# Edits to an antibody Fv directed at SPJ_1272

The target was the UPF0342 protein SPJ_1272 from Streptococcus pneumoniae.

Target sequence: MSNIYDSANELSRGLRGLPEYKAVKAAKDAIAADAEASKIFTEYLAFQEEIQKLAHTGQMPDASFQAKMEGFGKQIQGNSLLSEFFTKQQQLAIYLSDIEKIVFEPVSELLK

Starting Fv, numbered sequentially along its heavy (H:) and light (L:) chains: VH: QITLKESGPTLVKPTQTLTLTCTVSGFQKSHPRVHWIRQPPGKALEWLGVILHKLEWLYNAAFMSRLTITKDNSKNQVVLTMNNMDPVDTATYYCARKRLFGTGLAYWGQGTLVTVSS VL: DIQMTQSPSSLSASVGDRVTITCKASQDIDSDVAWYQQKPGKAPKLLIYDTEFLKTGVPDRFSGSGYGTDFTFTISSLQPEDIATYFCQQTYYPPFTFGQGTKLEIK

The two are predicted to dock like this:
């Protein structure tokens, strides 16, 4: 019978072998290999930082911010590599949610 | 101990972008998953999405085209952004999180009513 | 998406009555149901998670049962402070949808 640390390490290794994990990795690699997708992705991540900065200041979004938001929405929908990544990421997130439920079920029972 | 509070505008015009901030207070050892839920007046609760970290999120497909949830590395502010607001989006918006273990949303903010009208 | 069909939509009962509310899922969701109480102007309050487990501090007159597609929420002896709207939520697969609610009133 394995100890709990051995089990945790086996789970970690198993996660890397999941088709869902591999799909996200493949999609991310495809973005990195494509100049247009990579540029949009990098700009989108930078825009997420702008959202956080704006929220921190408490300032209202202006027309420029709204146009940027809509522009990224259209660029992501219109780029098959970016759309694929977001879809696969969500599929992986669902699987990970299931794993989390299984792992913590015994503790949840104790905590009512 | 753990508290959540929604902040942002209460009046938005049609076509504008809504930005709401959820501030999580209290002791936390890890990055909690923060859910966004809304409730139109007199209607059922609608689950909008959840975020764990910058690149791990789930959105309700019905809102996916106009919804973004972001989280900074400081770990206590989560921002909901929803573009192209319409009067049907008038609702009370809540942020919430589950218990550390188990399902169900155990911690809720008080909510903020967002009215979308001219 | 998984639909949660809650019934009845409204219910009137007397203090001391046993109250039963049901939720039916559009597909098998194992035991992944939560139940919430919401009073006017307030955020929902979690009562029961994973079908049957009471959140700490919730009175034991509240209970839940079910498996698969059919879930039941019960108040064994209705109290005046139980006037509220009650919602179920599936926690099985996103979007994590809610039932339409049951408005509970005292006769």
């Amino acid at each position: 019978m394995s100890n709990i640390y051995d089990s945790a390490n086996e789970l970690s290794r198993g996660l890397r072998g999941l088709p869902e994990y591999k799909a996200v990795k493949a999609a991310k690699d495809a973005i990195a290999a494509d100049a247009e997708a990579s540029k949009i992705f990098t700009e989108y991540l930078a825009f997420q930082e702008e959202i956080q900065k704006l929220a921190h200041t408490g300032q209202m979004p202006d027309a420029s911010f709204q146009a940027k938001m809509e522009g990224f929405g259209k660029q992501i929908q219109g780029n098959s590599l970016l759309s694929e990544f977001f879809t696969k990421q969500q599929q992986l997130a669902i699987y990970l949610s299931d794993i989390e439920k299984i792992v913590f079920e015994p503790v949840s029972e104790l905590l009512k | 101990q753990i508290t959540l509070k929604e902040s942002g505008p209460t009046l938005v015009k049609p076509t504008q972008t809504l930005t709401l901030t959820c501030t999580v207070s209290g002791f936390q050892k890890s990055h909690p998953r923060v859910h966004w839920i809304r409730q139109p007046p007199g209607k059922a609760l609608e689950w909008l999405g959840v975020i764990l970290h910058k690149l791990e999120w789930l959105y309700n497909a019905a809102f996916m085209s106009r919804l973004t949830i972001t989280k900074d590395n400081s770990k206590n502010q989560v921002v909901l952004t929803m573009n192209n607001m319409d009067p049907v989006d008038t609702a009370t918006y809540y942020c919430a999180r589950k218990r550390l273990f188990g399902t169900g949303l155990a911690y809720w903010g008080q909510g903020t009513l967002v009215t979308v009208s001219s | 998406d998984i639909q949660m069909t809650q019934s009845p939509s409204s219910l009137s009962a007397s203090v001391g009555d046993r109250v039963t509310i049901t939720c039916k899922a559009s597909q098998d969701i194992d035991s992944d149901v939560a139940w919430y109480q919401q009073k006017p102007g307030k955020a929902p309050k979690l009562l029961i998670y994973d079908t049957e487990f009471l959140k700490t501090g919730v009175p034991d007159r509240f209970s839940g049962s079910g498996y698969g597609t059919d879930f039941t929420f019960t108040i064994s002896s209705l109290q005046p402070e139980d006037i509220a709207t009650y919602f179920c939520q599936q926690t099985y697969y996103p979007p994590f949808t809610f039932g339409q609610g049951t408005k509970l009133e005292i006769k």

All structures and binding outcomes were computational predictions, not measured in any experiment.

(1) With the starting Fv as the template, K to E at position H:54 and F to Y at position H:101 gave a mutant that ranked worse. H:K54 had formed a salt bridge with target E49, and H:F101 had rested against target F104, V107, S108 and L111. The mutant could not be placed reliably on the target, so its contacts were unknown. Repulsion between the two glutamates was a plausible cause.

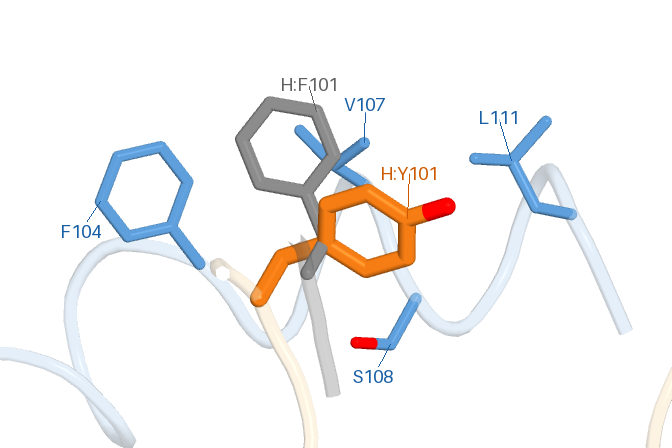
F to Y at position H:101 beside target F104, V107, S108 and L111, with the old side chain gray, the new one orange and target residues blue. These views use one predicted model apiece and draw its polar contacts as dashes; the text goes by what most predictions agree on, which may be fewer bonds.

(2) When W to L at position H:57 accompanied F to Y at position H:101, predicted affinity fell. In the template, H:W57 of CDR-H2 lay against target F86 and Q89 and made a backbone hydrogen bond to the latter. Leucine may have covered this surface less well than an aromatic ring, although no dependable model of the complex emerged to show it.

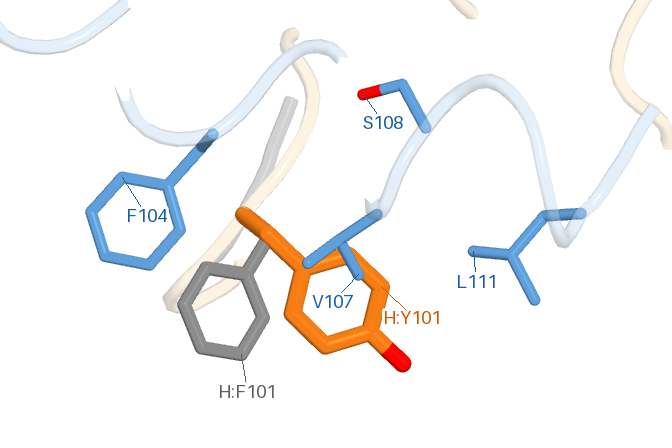
F to Y at position H:101, with target F104, V107, S108 and L111.

(3) The predicted effect of E to D at position H:56 with P to S at position L:94 was negative. H:E56 had only grazed target Q89, A93 and L96, while L:P94 had made a nonpolar contact with target I94. The new binding geometry was uncertain. Aspartate kept a charge beside a largely nonpolar patch and serine offered a polar group to an isoleucine, so either could have been a poor match.

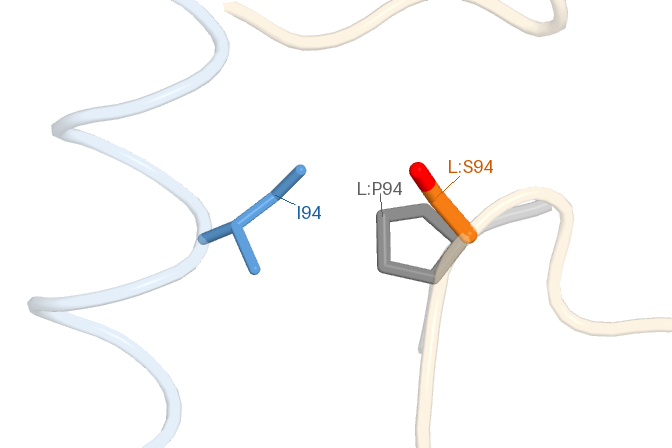
P to S at position L:94 near target I94, with the mutant superposed on the template's pose.

(4) A mutant carrying L to Y at position H:58 and T to Q at position L:91 had weaker predicted binding. H:L58 had fitted against target Q90, A93 and I94, and L:T91 had made a backbone hydrogen bond to target K101. Both replacements were larger and might have crowded these sites, but the complex was too poorly defined to confirm this.

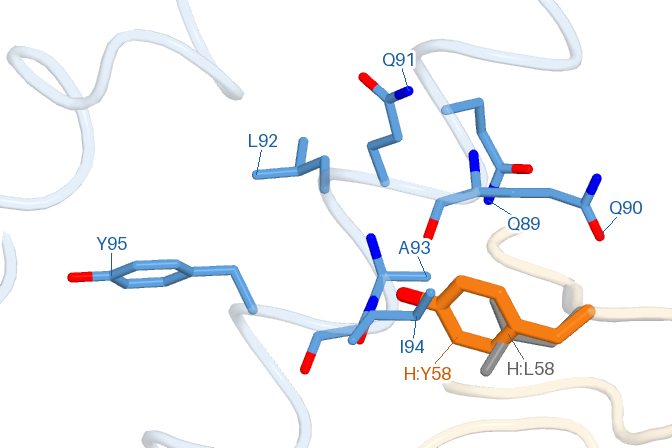
L to Y at position H:58, overlaid on the template's pose, with target Q90, A93, I94 and their neighbors.

(5) K to H at position H:98, paired with P to V at position L:94, ranked worse than the template. H:K98 had formed a salt bridge with target E100, which a shorter, mostly neutral histidine would be unlikely to sustain. Valine remained a nonpolar partner for target I94 but lacked proline's restraint on the loop. With no trustworthy placement of the mutant, both explanations remained conjecture.

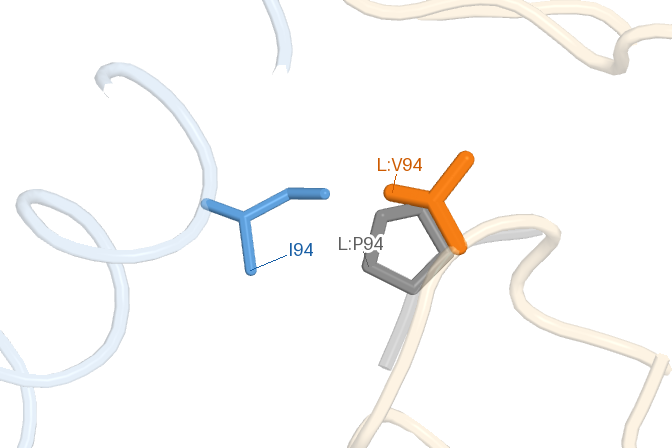
P to V at position L:94 beside target I94, shown in the template's pose.

(6) R to N at position H:33 was combined with D to N at position L:32, and predicted affinity fell. The original residues had formed salt bridges, H:R33 with target E100 and L:D32 with target K101. Neutral amides could not supply either charge, which probably contributed to the decline, though the mutant's binding mode was unresolved. The starting Fv remained the template.

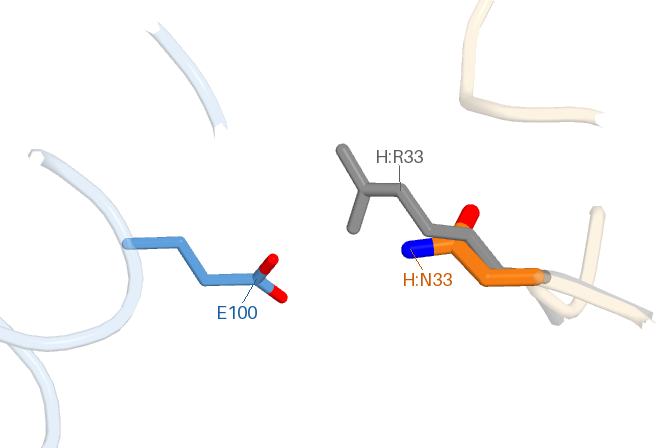
R to N at position H:33 near target E100, with the mutant laid over the template's pose.

(7) With E to L at position H:56 and F to Y at position L:53, predicted binding was far stronger. Where the glutamate had made only glancing contact, H:L56 settled against target Q89, L92 and A93. L:Y53 lay along target K112 as the phenylalanine had, and H:L100 gained a contact with target F104. Replacing a charge with a hydrocarbon on a mostly nonpolar helical patch seemed the likeliest explanation, but the edits were not tested separately. Both were carried forward in the new template.

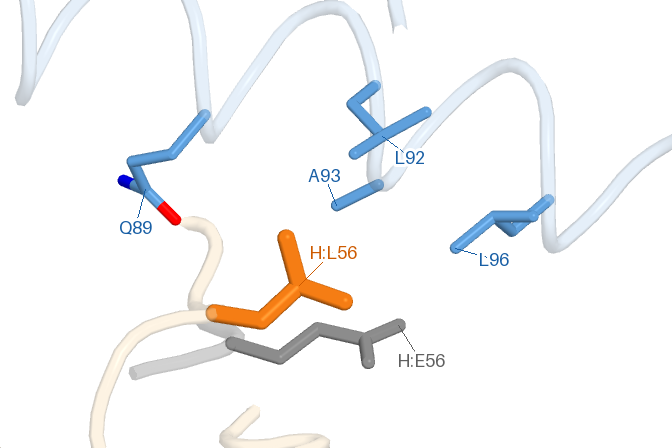
E to L at position H:56, with target Q89, L92, A93 and L96.

(8) The mutant with R to H at position H:33 and L to Y at position H:56 ranked far worse. H:H33 scarcely reached target E100, and the salt bridge was gone. H:Y56 met target L96 in place of the leucine's partners, Q89, L92 and A93, suggesting that the ring did not fit the same niche. The contact between H:L100 and target F104 also disappeared.

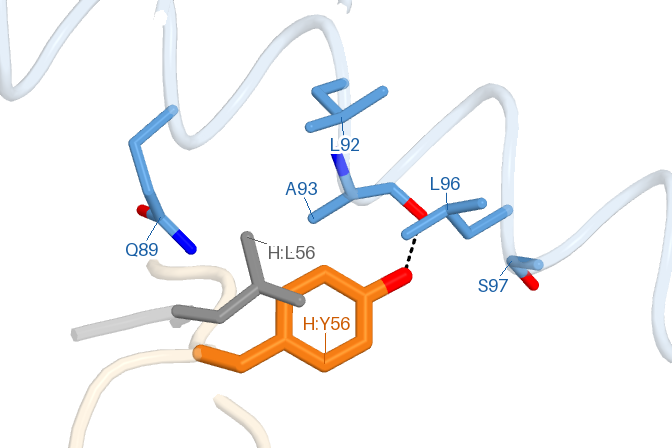
L to Y at position H:56 among target Q89, L92, A93, L96 and S97.

(9) L to I at position H:100 and Y to V at position L:53 left predicted affinity essentially unchanged. Each new residue kept its predecessor's partner, target F104 and K112 respectively. Framework residue L:Y49 gained a contact with target K112, while H:G102 lost its backbone hydrogen bond to target S108. The edited sites appeared to tolerate other nonpolar shapes, but the template was retained.

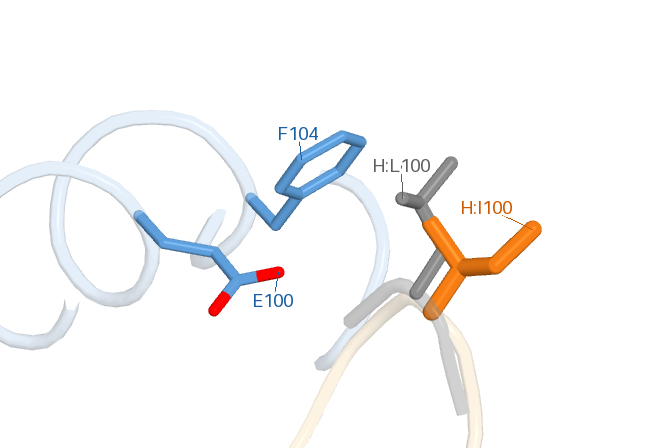
L to I at position H:100, with target E100 and F104.

(10) Y to F at position H:59 together with L to I at position L:54 had a negative predicted effect. The backbone hydrogen bond from H:Y59 to target Q90 gave way to a faint contact, and L:I54 lost the leucine's marginal contact with target K112. H:F101 also drew away from target S108. Since phenylalanine has the same backbone as tyrosine, the lost bond may have reflected a shift in the loop.

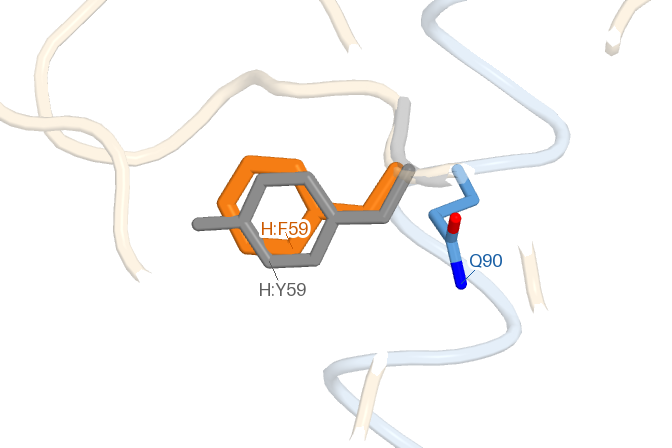
Y to F at position H:59 beside target Q90.

(11) After K to E at position H:54 and R to A at position H:99, predicted affinity fell sharply. The salt bridge to target E49 was lost, and H:E54 merely brushed target Q48. Neither residue at H:99 touched the target consistently, although an indirect role in shaping CDR-H3 was possible. As in mutant 1, the result suggested that an acid was ill suited to face target E49.

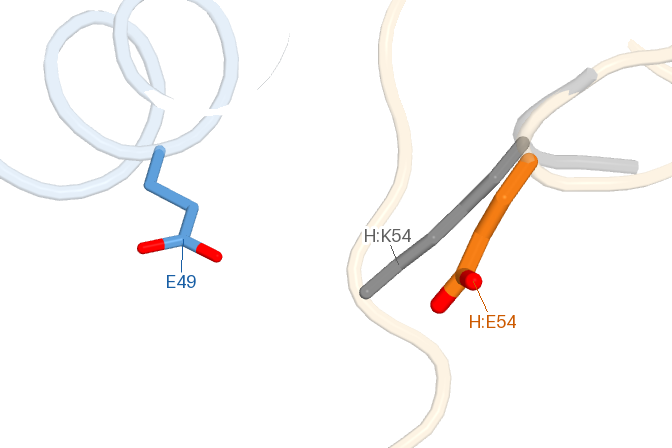
K to E at position H:54, with target E49.

(12) Two edits in CDR-L3, T to V at position L:91 and P to S at position L:94, made predicted binding much weaker. Although similar to threonine in size, L:V91 kept no stable contact, and the backbone hydrogen bond to target K101 vanished. L:S94 hardly met target I94, and H:F101 lost its contact with target S108. The original pair may have held the loop in a shape that matched the target helix.

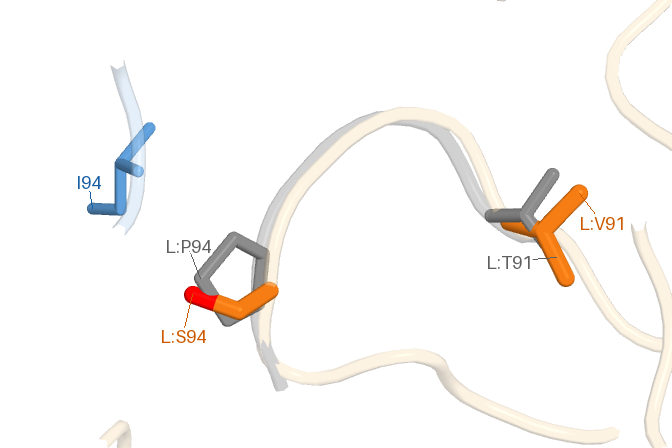
P to S at position L:94 and T to V at position L:91, with target I94.

(13) Combining L to S at position H:55 with D to Y at position L:32 produced a mutant that ranked far worse. H:L55 had leaned on target F41, and L:D32 had paired with the charge of target K101. No reliable arrangement of the complex was obtained. The simultaneous removal of a hydrophobic contact and a salt bridge was a reasonable explanation.

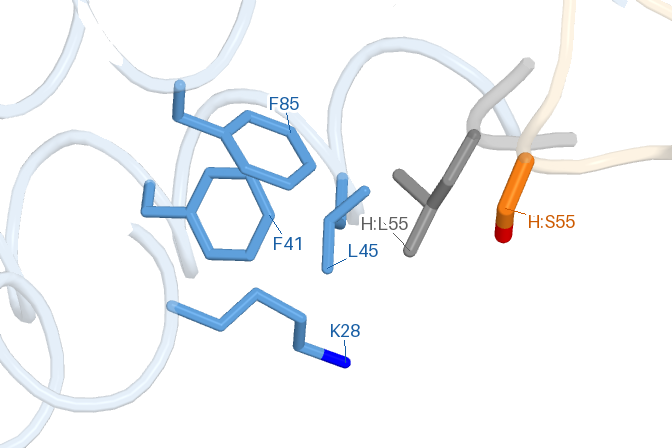
L to S at position H:55 near target K28, F41, L45 and F85.

(14) For L to T at position H:58 with G to S at position H:102, the predicted effect was negative. The smaller, more polar H:T58 only skimmed target Q90 and A93 and no longer reached I94. H:S102 lost the glycine's backbone hydrogen bond to target S108, while H:F101 exchanged its packing there for such a bond. H:W57 gained a contact with target Q90, but these adjustments apparently did not make up for the losses.

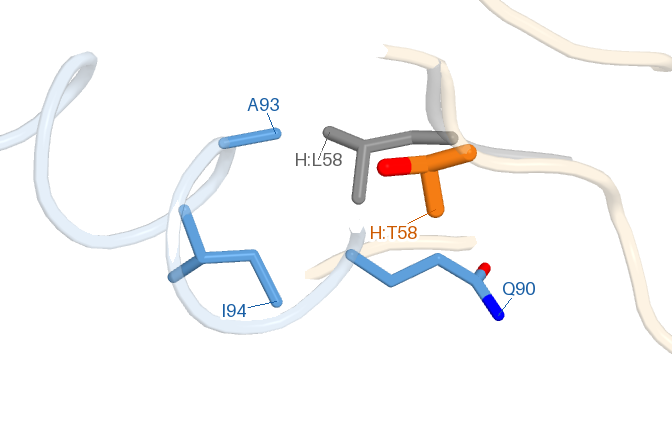
L to T at position H:58, with target Q90, A93 and I94.

(15) W to F at position H:57 was paired with F to Y at position H:101, and predicted affinity rose. H:F57 preserved the contacts with target F86 and Q89, including the backbone hydrogen bond, and H:Y101 preserved those with target V107, S108 and L111. L:Y49 gained a contact with target K112, but such similar contacts did little to explain the improvement. H:Y101 had also appeared in mutants 1 and 2, so their decline may have come from the partner edits or the earlier template. Both edits passed into the new template.

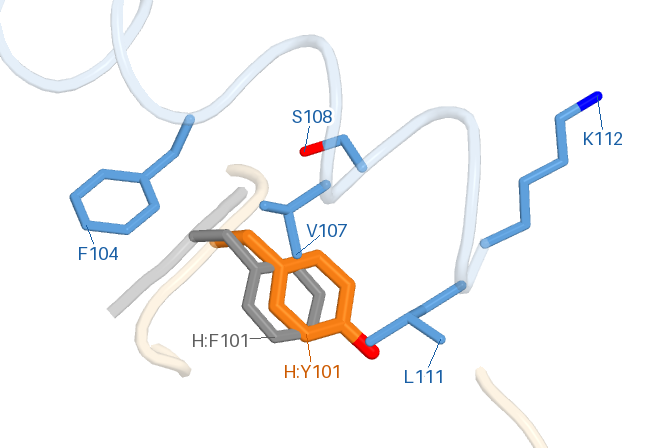
F to Y at position H:101 beside target F104, V107, S108, L111 and K112.

(16) L to Y at position H:55 and Y to N at position L:92 had a strongly negative predicted effect. In this template H:L55 nestled among target F41, L45 and F85, of which H:Y55 retained only L45. L:Y92 had lightly touched target K101, and L:N92 was similarly peripheral, near target D98 and K101. Taken with mutant 13, this suggested that the hydrophobic cluster suited leucine better than a small polar group or a bulky ring.

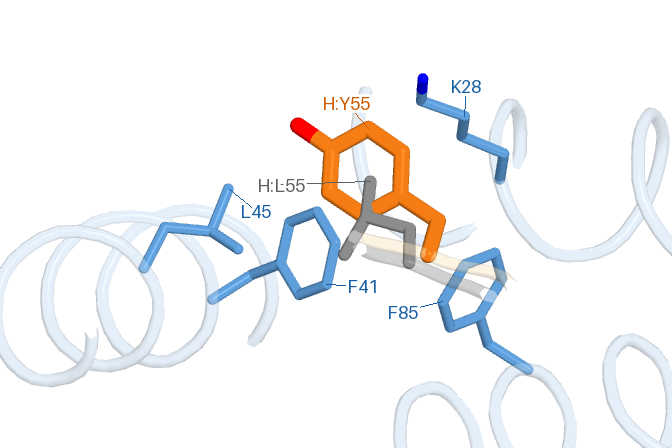
L to Y at position H:55, with target K28, F41, L45 and F85.

(17) With R to W at position H:33 and F to K at position H:57, predicted binding was weaker. H:W33 contacted target A93, and the salt bridge to target E100 was gone. H:K57 kept the backbone hydrogen bond to target Q89 and added a hydrogen bond to target Q48, but gave up the ring's packing against target F86 and Q89. Framework contacts shifted, and the links from H:K54 to target E49 and from H:Y59 to target Q90 broke. The new contacts seemingly did not offset these losses.

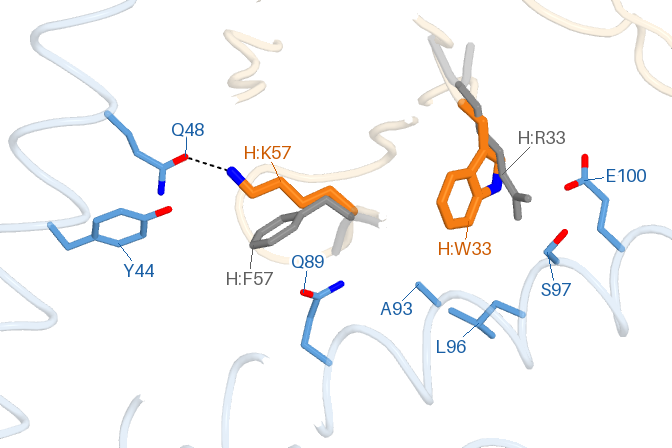
F to K at position H:57 and R to W at position H:33, with target residues including Q48, Q89, A93 and E100.

The best design was mutant 15, which ranked far better than the starting Fv and had an interface predicted with moderate confidence. It carried E to L at position H:56, W to F at position H:57, F to Y at position H:101 and F to Y at position L:53.

Final sequence: VH: QITLKESGPTLVKPTQTLTLTCTVSGFQKSHPRVHWIRQPPGKALEWLGVILHKLLFLYNAAFMSRLTITKDNSKNQVVLTMNNMDPVDTATYYCARKRLYGTGLAYWGQGTLVTVSS VL: DIQMTQSPSSLSASVGDRVTITCKASQDIDSDVAWYQQKPGKAPKLLIYDTEYLKTGVPDRFSGSGYGTDFTFTISSLQPEDIATYFCQQTYYPPFTFGQGTKLEIK

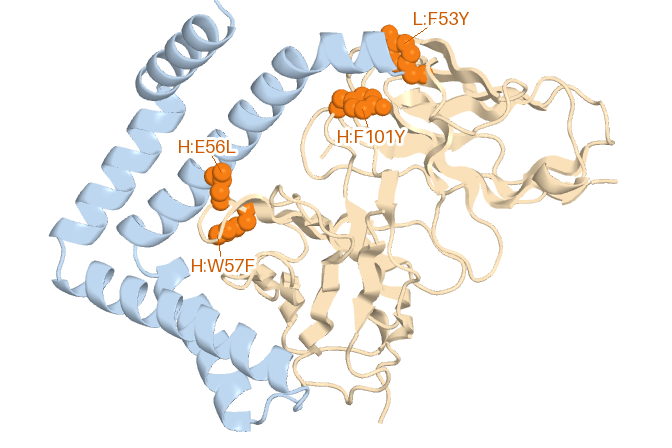
The whole final complex, with the target pale blue, the binder pale orange and side chains that differ from the start as orange spheres.

The predictions favored a hydrophobic stretch of CDR-H2 laid against the target's helices: leucine at H:55 for target F41, L45 and F85, leucine at H:56 for target L92 and A93, an aromatic ring at H:57 for target F86 and Q89, and leucine at H:58 for target A93 and I94. In CDR-H3, an aliphatic residue at H:100 and an aromatic one at H:101 covered the target from F104 to L111. The best design also kept L:P94 against target I94 and the backbone hydrogen bonds of H:Y59, H:G102 and L:T91, whereas L:53 appeared to accept either a ring or valine. Heavy-chain framework residues met the target from Q48 to M69, but their preferences went untested.

Around this nonpolar surface, the predictions favored complementary charges: H:K54 for target E49, H:R33 for target E100 and L:D32 for target K101. They disfavored mutants that removed or reversed those charges, put tyrosine at H:55, H:56 or H:58, or placed polar side chains at H:55, H:57, H:58 or L:94. Because every mutant carried two edits, each preference for a single position remained an inference.